# Antibody Fv variants against the exodeoxyribonuclease VII small subunit

The target was the small subunit of exodeoxyribonuclease VII from Cyclobacteriaceae.

Target sequence: MKNKKDNLSYDEAISRLENLVNQLEDGEQSMDDLTKMVKEASSLVKICKHKLKMTAEEIRKAFDEE

Starting Fv: VH: QVQLVQSGAEVKKPGASVKVSCKASGYTFTDHNIHWVRQAPGQGLEWMGRILVKSGRTKYAPRLQDRVTMTRDTSTSTVYMELSSLRSEDTAVYYCARGQRGKNTLEYWGQGTTVTVSS VL: DVVMTQSPLSLPVTLGQPASISCKSSQSLDSLEGLIYLNWFQQRPGQSPRRLIYEGSKRSSGVPDRFSGSGSGTDFTLKISRVEAEDVGVYYCMQTYQTPRTFGQGTRLEIK

The site covered helical surfaces around Arg16–Gln23 and Asp33–Leu44, the acidic stretch Glu25–Ser30 between them, and a few N-terminal residues. Binder residues carry H: (heavy chain) or L: (light chain), target residues have no prefix, and numbering is sequential along each chain. All structures and binding effects were computed, not measured, and may be mistaken. Each trial was made on, and compared with, the template, meaning the best design so far.

## Trial 1: H:p.Gly99Arg

The H:p.Gly99Arg variant was predicted to bind the target far better. Glycine at this CDR-H3 position had no stable contact. Arginine lay against Glu28 and hydrogen-bonded to its backbone, while H:His32 gained a hydrogen bond to Glu28. A long, positive side chain probably suited this acidic loop. The variant became the template.

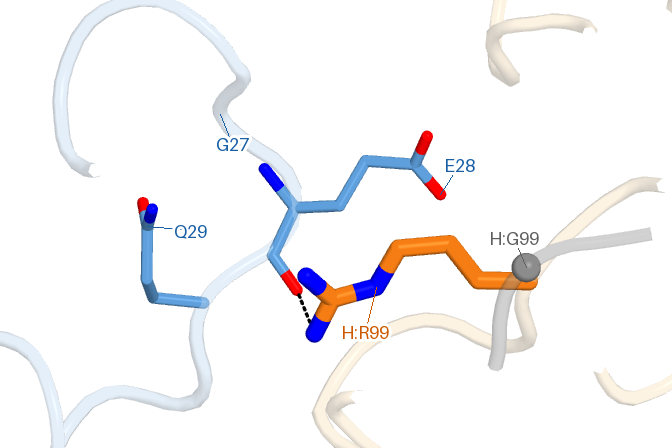
H:p.Gly99Arg beside Gly27, Glu28 and Gln29, with the old residue gray, the new one orange and target residues blue. Dashes in these pictures mark polar contacts in a single prediction; the discussion ignores those that don't recur across predictions.

## Trial 2: L:p.Leu32His

The predicted affinity of the L:p.Leu32His variant came out far behind the template's. This CDR-L1 leucine had nestled among Lys5, Arg16, Glu40 and Leu44, its backbone hydrogen-bonded to Glu40. The variant could not be placed reliably on the target. A polar ring may have fitted poorly against Leu44 and the aliphatic stems of the charged residues.

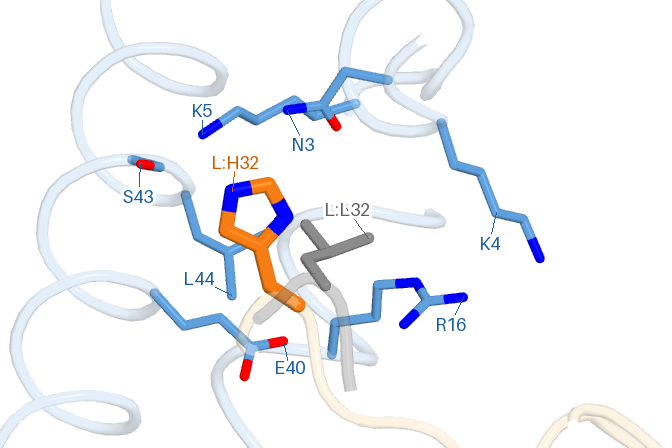
L:p.Leu32His overlaid on the template's pose, near Lys5, Arg16, Glu40 and Leu44.

## Trial 3: H:p.Gly102Leu + L:p.Ser31Asn

The binder with H:p.Gly102Leu + L:p.Ser31Asn was modelled as a hit comparable to the template. In CDR-H3, leucine lost the glycine's backbone-to-backbone hydrogen bond with Glu28. In CDR-L1, asparagine packed against and hydrogen-bonded to Glu40, which serine had only grazed. Gains and losses may have cancelled, and neither swap was kept.

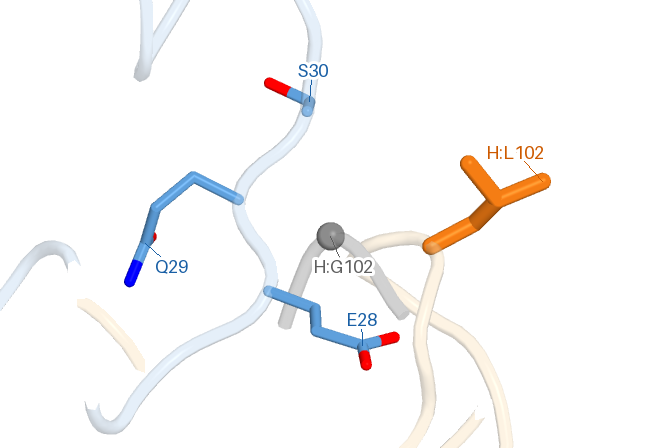
H:p.Gly102Leu beside Glu28, Gln29 and Ser30.

## Trial 4: H:p.Arg101Tyr + L:p.Ser31Lys

In mutant H:p.Arg101Tyr + L:p.Ser31Lys, predicted binding was diminished. The CDR-H3 tyrosine rested on Glu28 as arginine had. Lysine brought a positive charge close to Arg16, and L:Asp30 lost its backbone hydrogen bond to that residue. Repulsion was a plausible cause, though neither swap was tested alone.

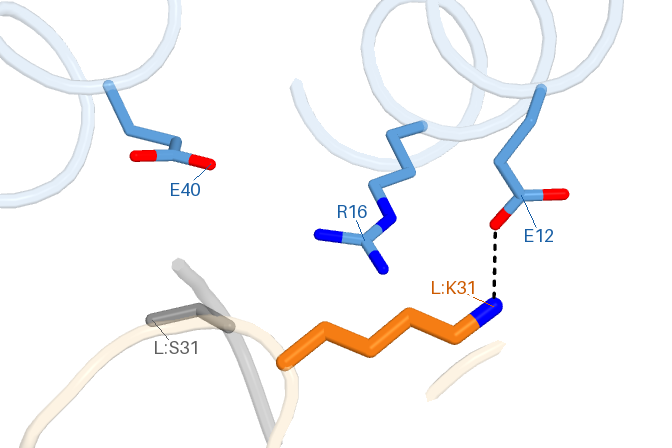
L:p.Ser31Lys with Glu12, Arg16 and Glu40.

## Trial 5: L:p.Gln98Ala + L:p.Thr99Ile

The L:p.Gln98Ala + L:p.Thr99Ile variant was predicted to bind better. In CDR-L3, alanine gave up most of glutamine's contact with Asn19, while isoleucine settled against Asn22, which threonine had scarcely reached. L:Leu35 also gained contact with Asp33. The added packing may have outweighed the loss, and both swaps entered the template together.

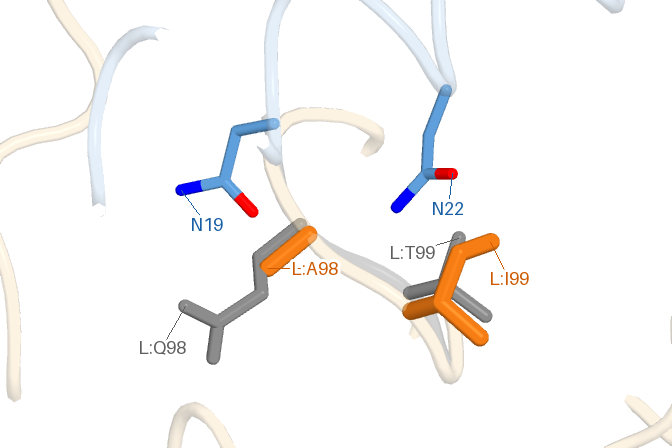
L:p.Gln98Ala + L:p.Thr99Ile beside Asn19 and Asn22.

## Trial 6: H:p.Arg99Glu + L:p.Leu32His

The computed affinity of the H:p.Arg99Glu + L:p.Leu32His variant fell far behind the template's. It replaced both the arginine holding Glu28 and the leucine packed near Leu44, and no reliable binding arrangement emerged. Glutamate might have been repelled by the acidic loop, but histidine alone had already caused a large drop.

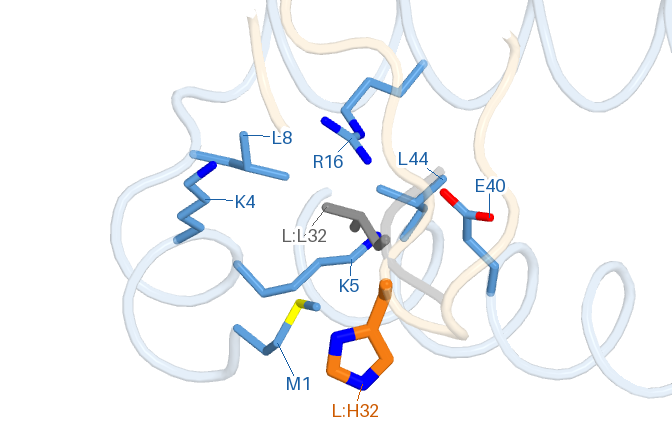
L:p.Leu32His among Lys5, Leu8, Arg16, Glu40 and Leu44.

## Trial 7: L:p.Asp30Thr

The binder with L:p.Asp30Thr was predicted to be a hit on a par with the template. The CDR-L1 aspartate had hydrogen-bonded to Arg16 through its backbone, whereas threonine only brushed that residue. The bond apparently mattered little, and the template stayed unchanged.

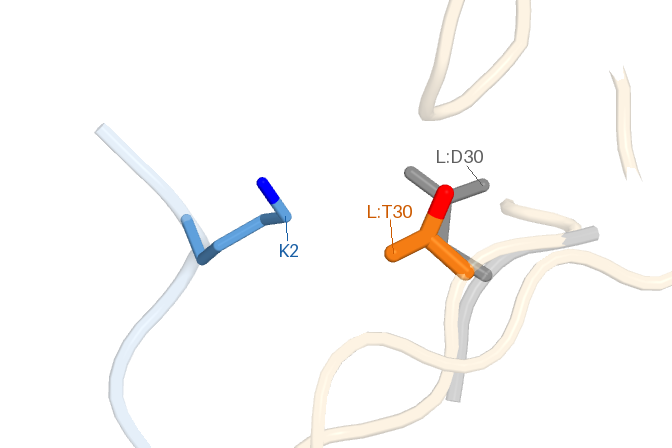
L:p.Asp30Thr with Lys2.

## Trial 8: H:p.Arg50Leu + L:p.Tyr37Lys

In mutant H:p.Arg50Leu + L:p.Tyr37Lys, modelled binding was greatly diminished. Leucine in CDR-H2 could not replace arginine's salt bridge to Asp26. Lysine in CDR-L1 kept a hydrogen bond to Gln23 but lacked the tyrosine's packing there. Either loss, or both, could have been responsible.

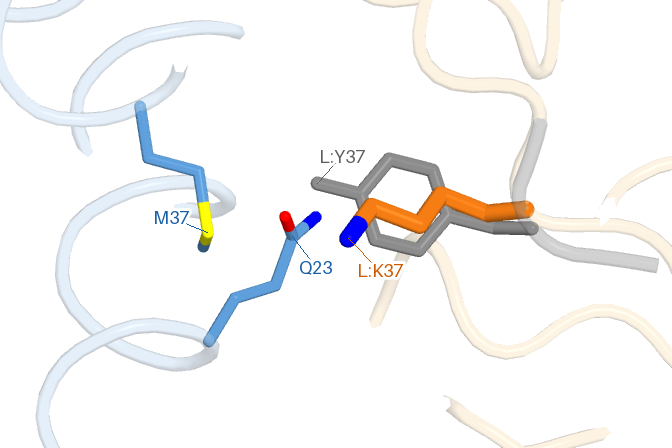
L:p.Tyr37Lys beside Gln23 and Met37.

## Trial 9: H:p.Arg101Ser

The H:p.Arg101Ser variant was expected to bind about as well as the template. Arginine had leaned on Glu28, while the shorter serine hardly reached it, suggesting that this packing contributed little. The swap was not carried forward.

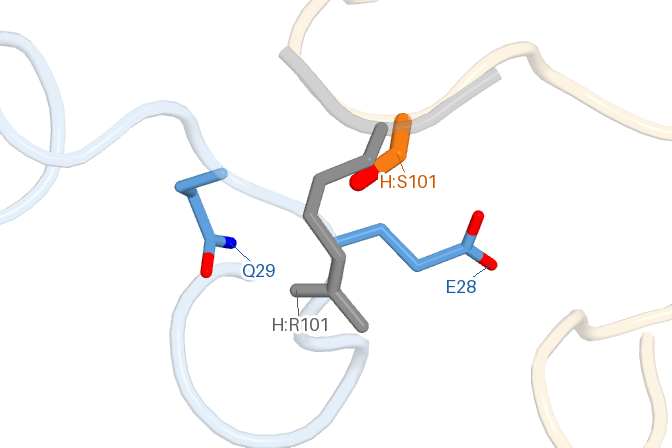
H:p.Arg101Ser beside Glu28 and Gln29.

## Trial 10: H:p.Gly102Ser + L:p.Leu32His

Set against the template, the predicted affinity of the H:p.Gly102Ser + L:p.Leu32His variant came out far behind. Serine retained the backbone bond to Glu28 and added contact with Ser30, although H:Arg99 lost its hold on Glu28. Of leucine's broad set of neighbours, histidine kept only Lys5. Given trial 2, histidine was the likely main cause.

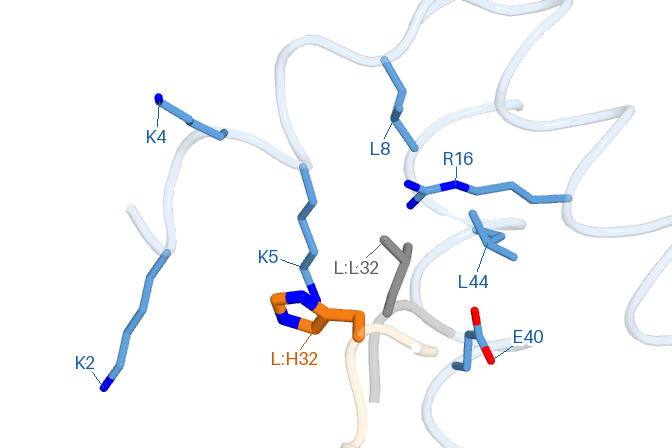
L:p.Leu32His with Lys4, Lys5, Leu8, Arg16, Glu40 and Leu44.

## Trial 11: L:p.Leu35Gln + L:p.Tyr97Leu

The binder with L:p.Leu35Gln + L:p.Tyr97Leu was modelled as a weaker hit than the template. In CDR-L1, L:Leu35 had spanned Asp33, Lys36 and Met37, but glutamine met only Lys36. The new CDR-L3 leucine preserved tyrosine's Asn19 packing and backbone bond to Gln23. This pointed to lost nonpolar contact at L:35, without isolating it.

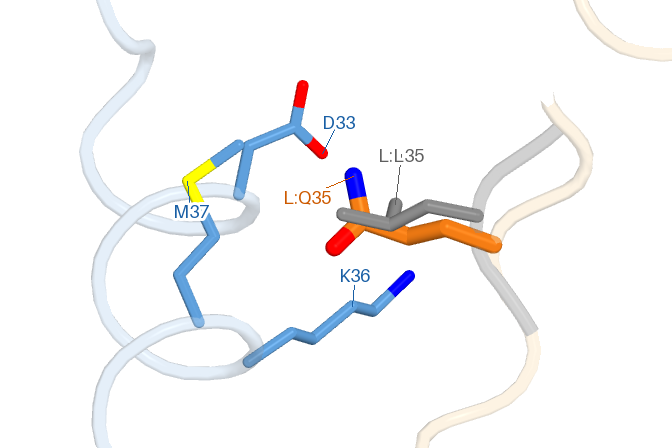
L:p.Leu35Gln beside Asp33, Lys36 and Met37.

## Trial 12: H:p.Leu52Ile + H:p.Arg99Gly

In mutant H:p.Leu52Ile + H:p.Arg99Gly, predicted binding was sharply diminished. In CDR-H2, leucine and isoleucine alike only skimmed Glu25 and Asp26. Glycine gave up arginine's packing and hydrogen bond at Glu28, and H:His32 and H:Arg101 also lost contacts there. This reversal of trial 1 probably explained the drop.

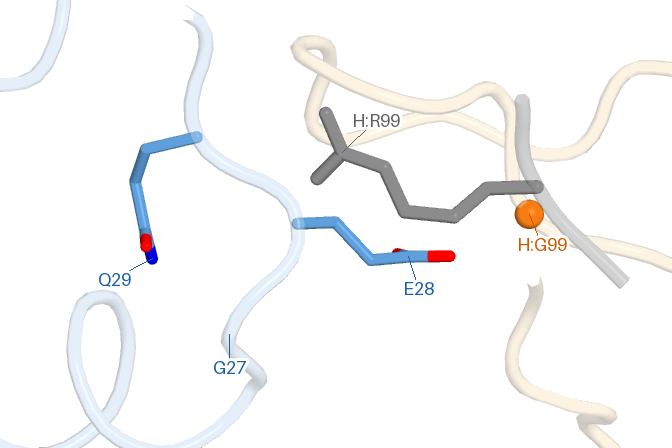
H:p.Arg99Gly beside Gly27, Glu28 and Gln29.

## Trial 13: H:p.Asp31Asn + H:p.Arg99Tyr

The H:p.Asp31Asn + H:p.Arg99Tyr variant was predicted to bind far worse. The CDR-H1 swap removed only a marginal contact with Glu28. Tyrosine lay against Asp26 instead of holding Glu28, and neighbouring hydrogen bonds shifted toward Glu25 and Asp26. Bulk alone seemed a poor substitute for arginine, though tyrosine was not tested separately.

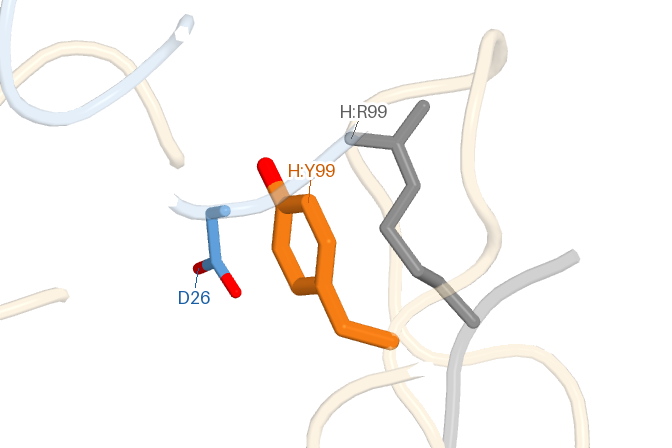
H:p.Arg99Tyr near Asp26, with the template overlaid on the variant's pose.

## Trial 14: L:p.Asp30Thr + L:p.Arg101Tyr

The computed affinity of the L:p.Asp30Thr + L:p.Arg101Tyr variant came out ahead of the template's. Threonine again lost the backbone bond to Arg16. In CDR-L3, tyrosine replaced a salt bridge to Asp26 with a hydrogen bond, while H:Arg50 and H:Arg99 gained bonds to the backbones of Glu25 and Asp26, respectively. Since threonine alone had been neutral, tyrosine probably drove the gain, perhaps by easing the crowding of positive charges around Asp26. Both swaps joined the template.

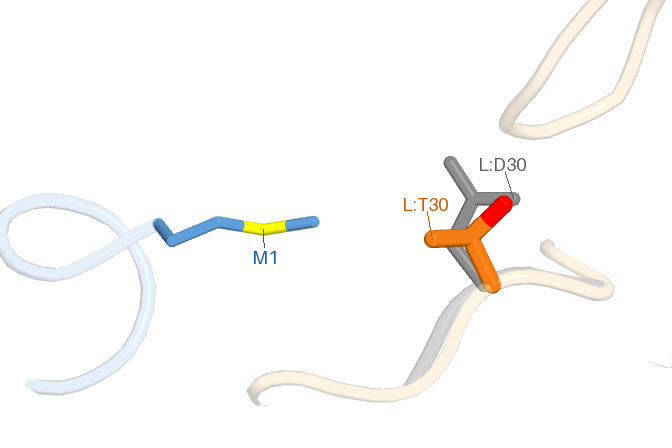
L:p.Asp30Thr with Met1.

## Trial 15: H:p.Arg99Gly + H:p.Arg101Ser

The binder with H:p.Arg99Gly + H:p.Arg101Ser was predicted to be a weaker hit than the template. Glycine lost the hydrogen bonds to the Asp26 and Glu28 backbones, and serine lost a salt bridge to Glu28. Nearby, H:Gly102 released Glu28 and Ser30. Earlier trials implicated the loss of H:Arg99, but serine may also have contributed, since the salt bridge had been absent from the template of trial 9.

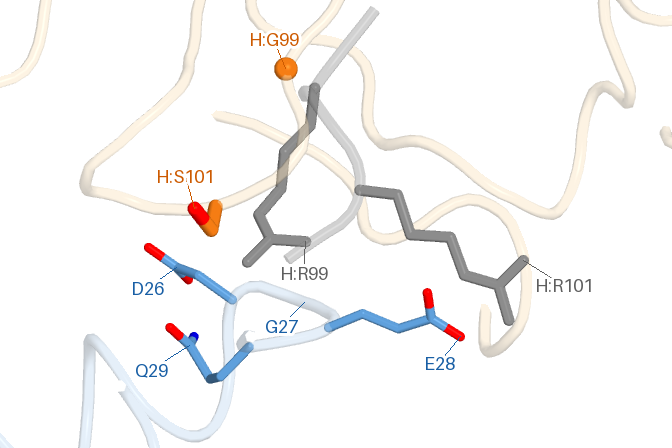
H:p.Arg99Gly + H:p.Arg101Ser along Asp26, Gly27, Glu28 and Gln29.

## Trial 16: H:p.Lys59Glu + L:p.Tyr37Phe

In mutant H:p.Lys59Glu + L:p.Tyr37Phe, computed binding was diminished. The CDR-H2 lysine had hydrogen-bonded to Asn22 and paired with Glu25, whereas glutamate set a like charge beside Glu25. Phenylalanine touched Gln23 and Met37 but, lacking a hydroxyl, lost the hydrogen bond to Gln23. Both changes were plausible costs, and their effects could not be separated.

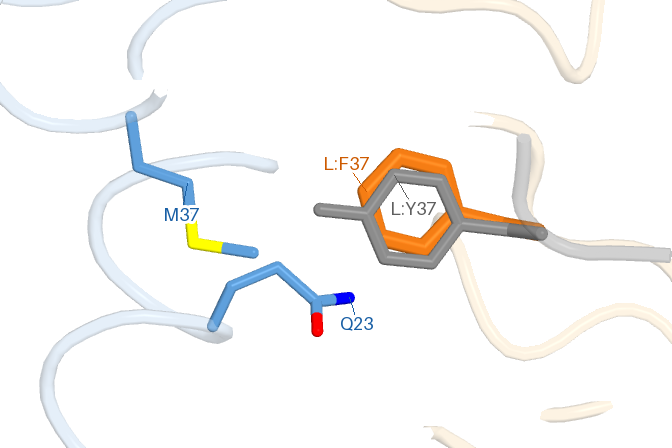
L:p.Tyr37Phe beside Gln23 and Met37.

## Final design

The best design was the variant from trial 14, predicted to bind far better than the start and modelled with a confident interface. It carried H:p.Gly99Arg + L:p.Asp30Thr + L:p.Gln98Ala + L:p.Thr99Ile + L:p.Arg101Tyr.

Final Fv: VH: QVQLVQSGAEVKKPGASVKVSCKASGYTFTDHNIHWVRQAPGQGLEWMGRILVKSGRTKYAPRLQDRVTMTRDTSTSTVYMELSSLRSEDTAVYYCARRQRGKNTLEYWGQGTTVTVSS VL: DVVMTQSPLSLPVTLGQPASISCKSSQSLTSLEGLIYLNWFQQRPGQSPRRLIYEGSKRSSGVPDRFSGSGSGTDFTLKISRVEAEDVGVYYCMQTYAIPYTFGQGTRLEIK

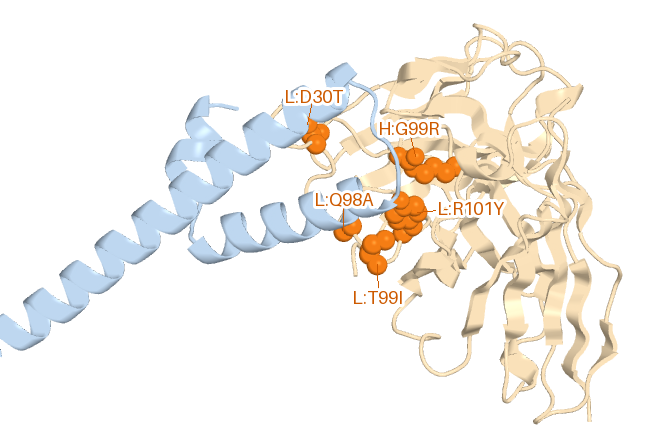
The whole final complex, with the target pale blue, the binder pale orange and side chains that differ from the start as orange spheres.

## What the predictions favored

At the acidic Glu25–Glu28 stretch, the predictions favored long, positive heavy-chain side chains. The evidence was clearest for H:Arg99, which bonded to the target's backbone, while support for the salt bridges of H:Arg50 and H:Lys59 came only from paired swaps. Positive charge was not preferred everywhere, as neutral L:Tyr101 appeared to suit Asp26 better than arginine.

On the helices, they favored nonpolar light-chain packing, above all by L:Leu32. Paired swaps also supported L:Leu35, L:Ile99 and the ring and hydroxyl of L:Tyr37. Position L:30 tolerated threonine, and H:101 tolerated serine on an earlier template.

The clearest things to avoid were histidine at L:32 and the loss of arginine at H:99. More tentatively, the predictions disfavored a positive charge beside Arg16 or a negative one beside Glu25.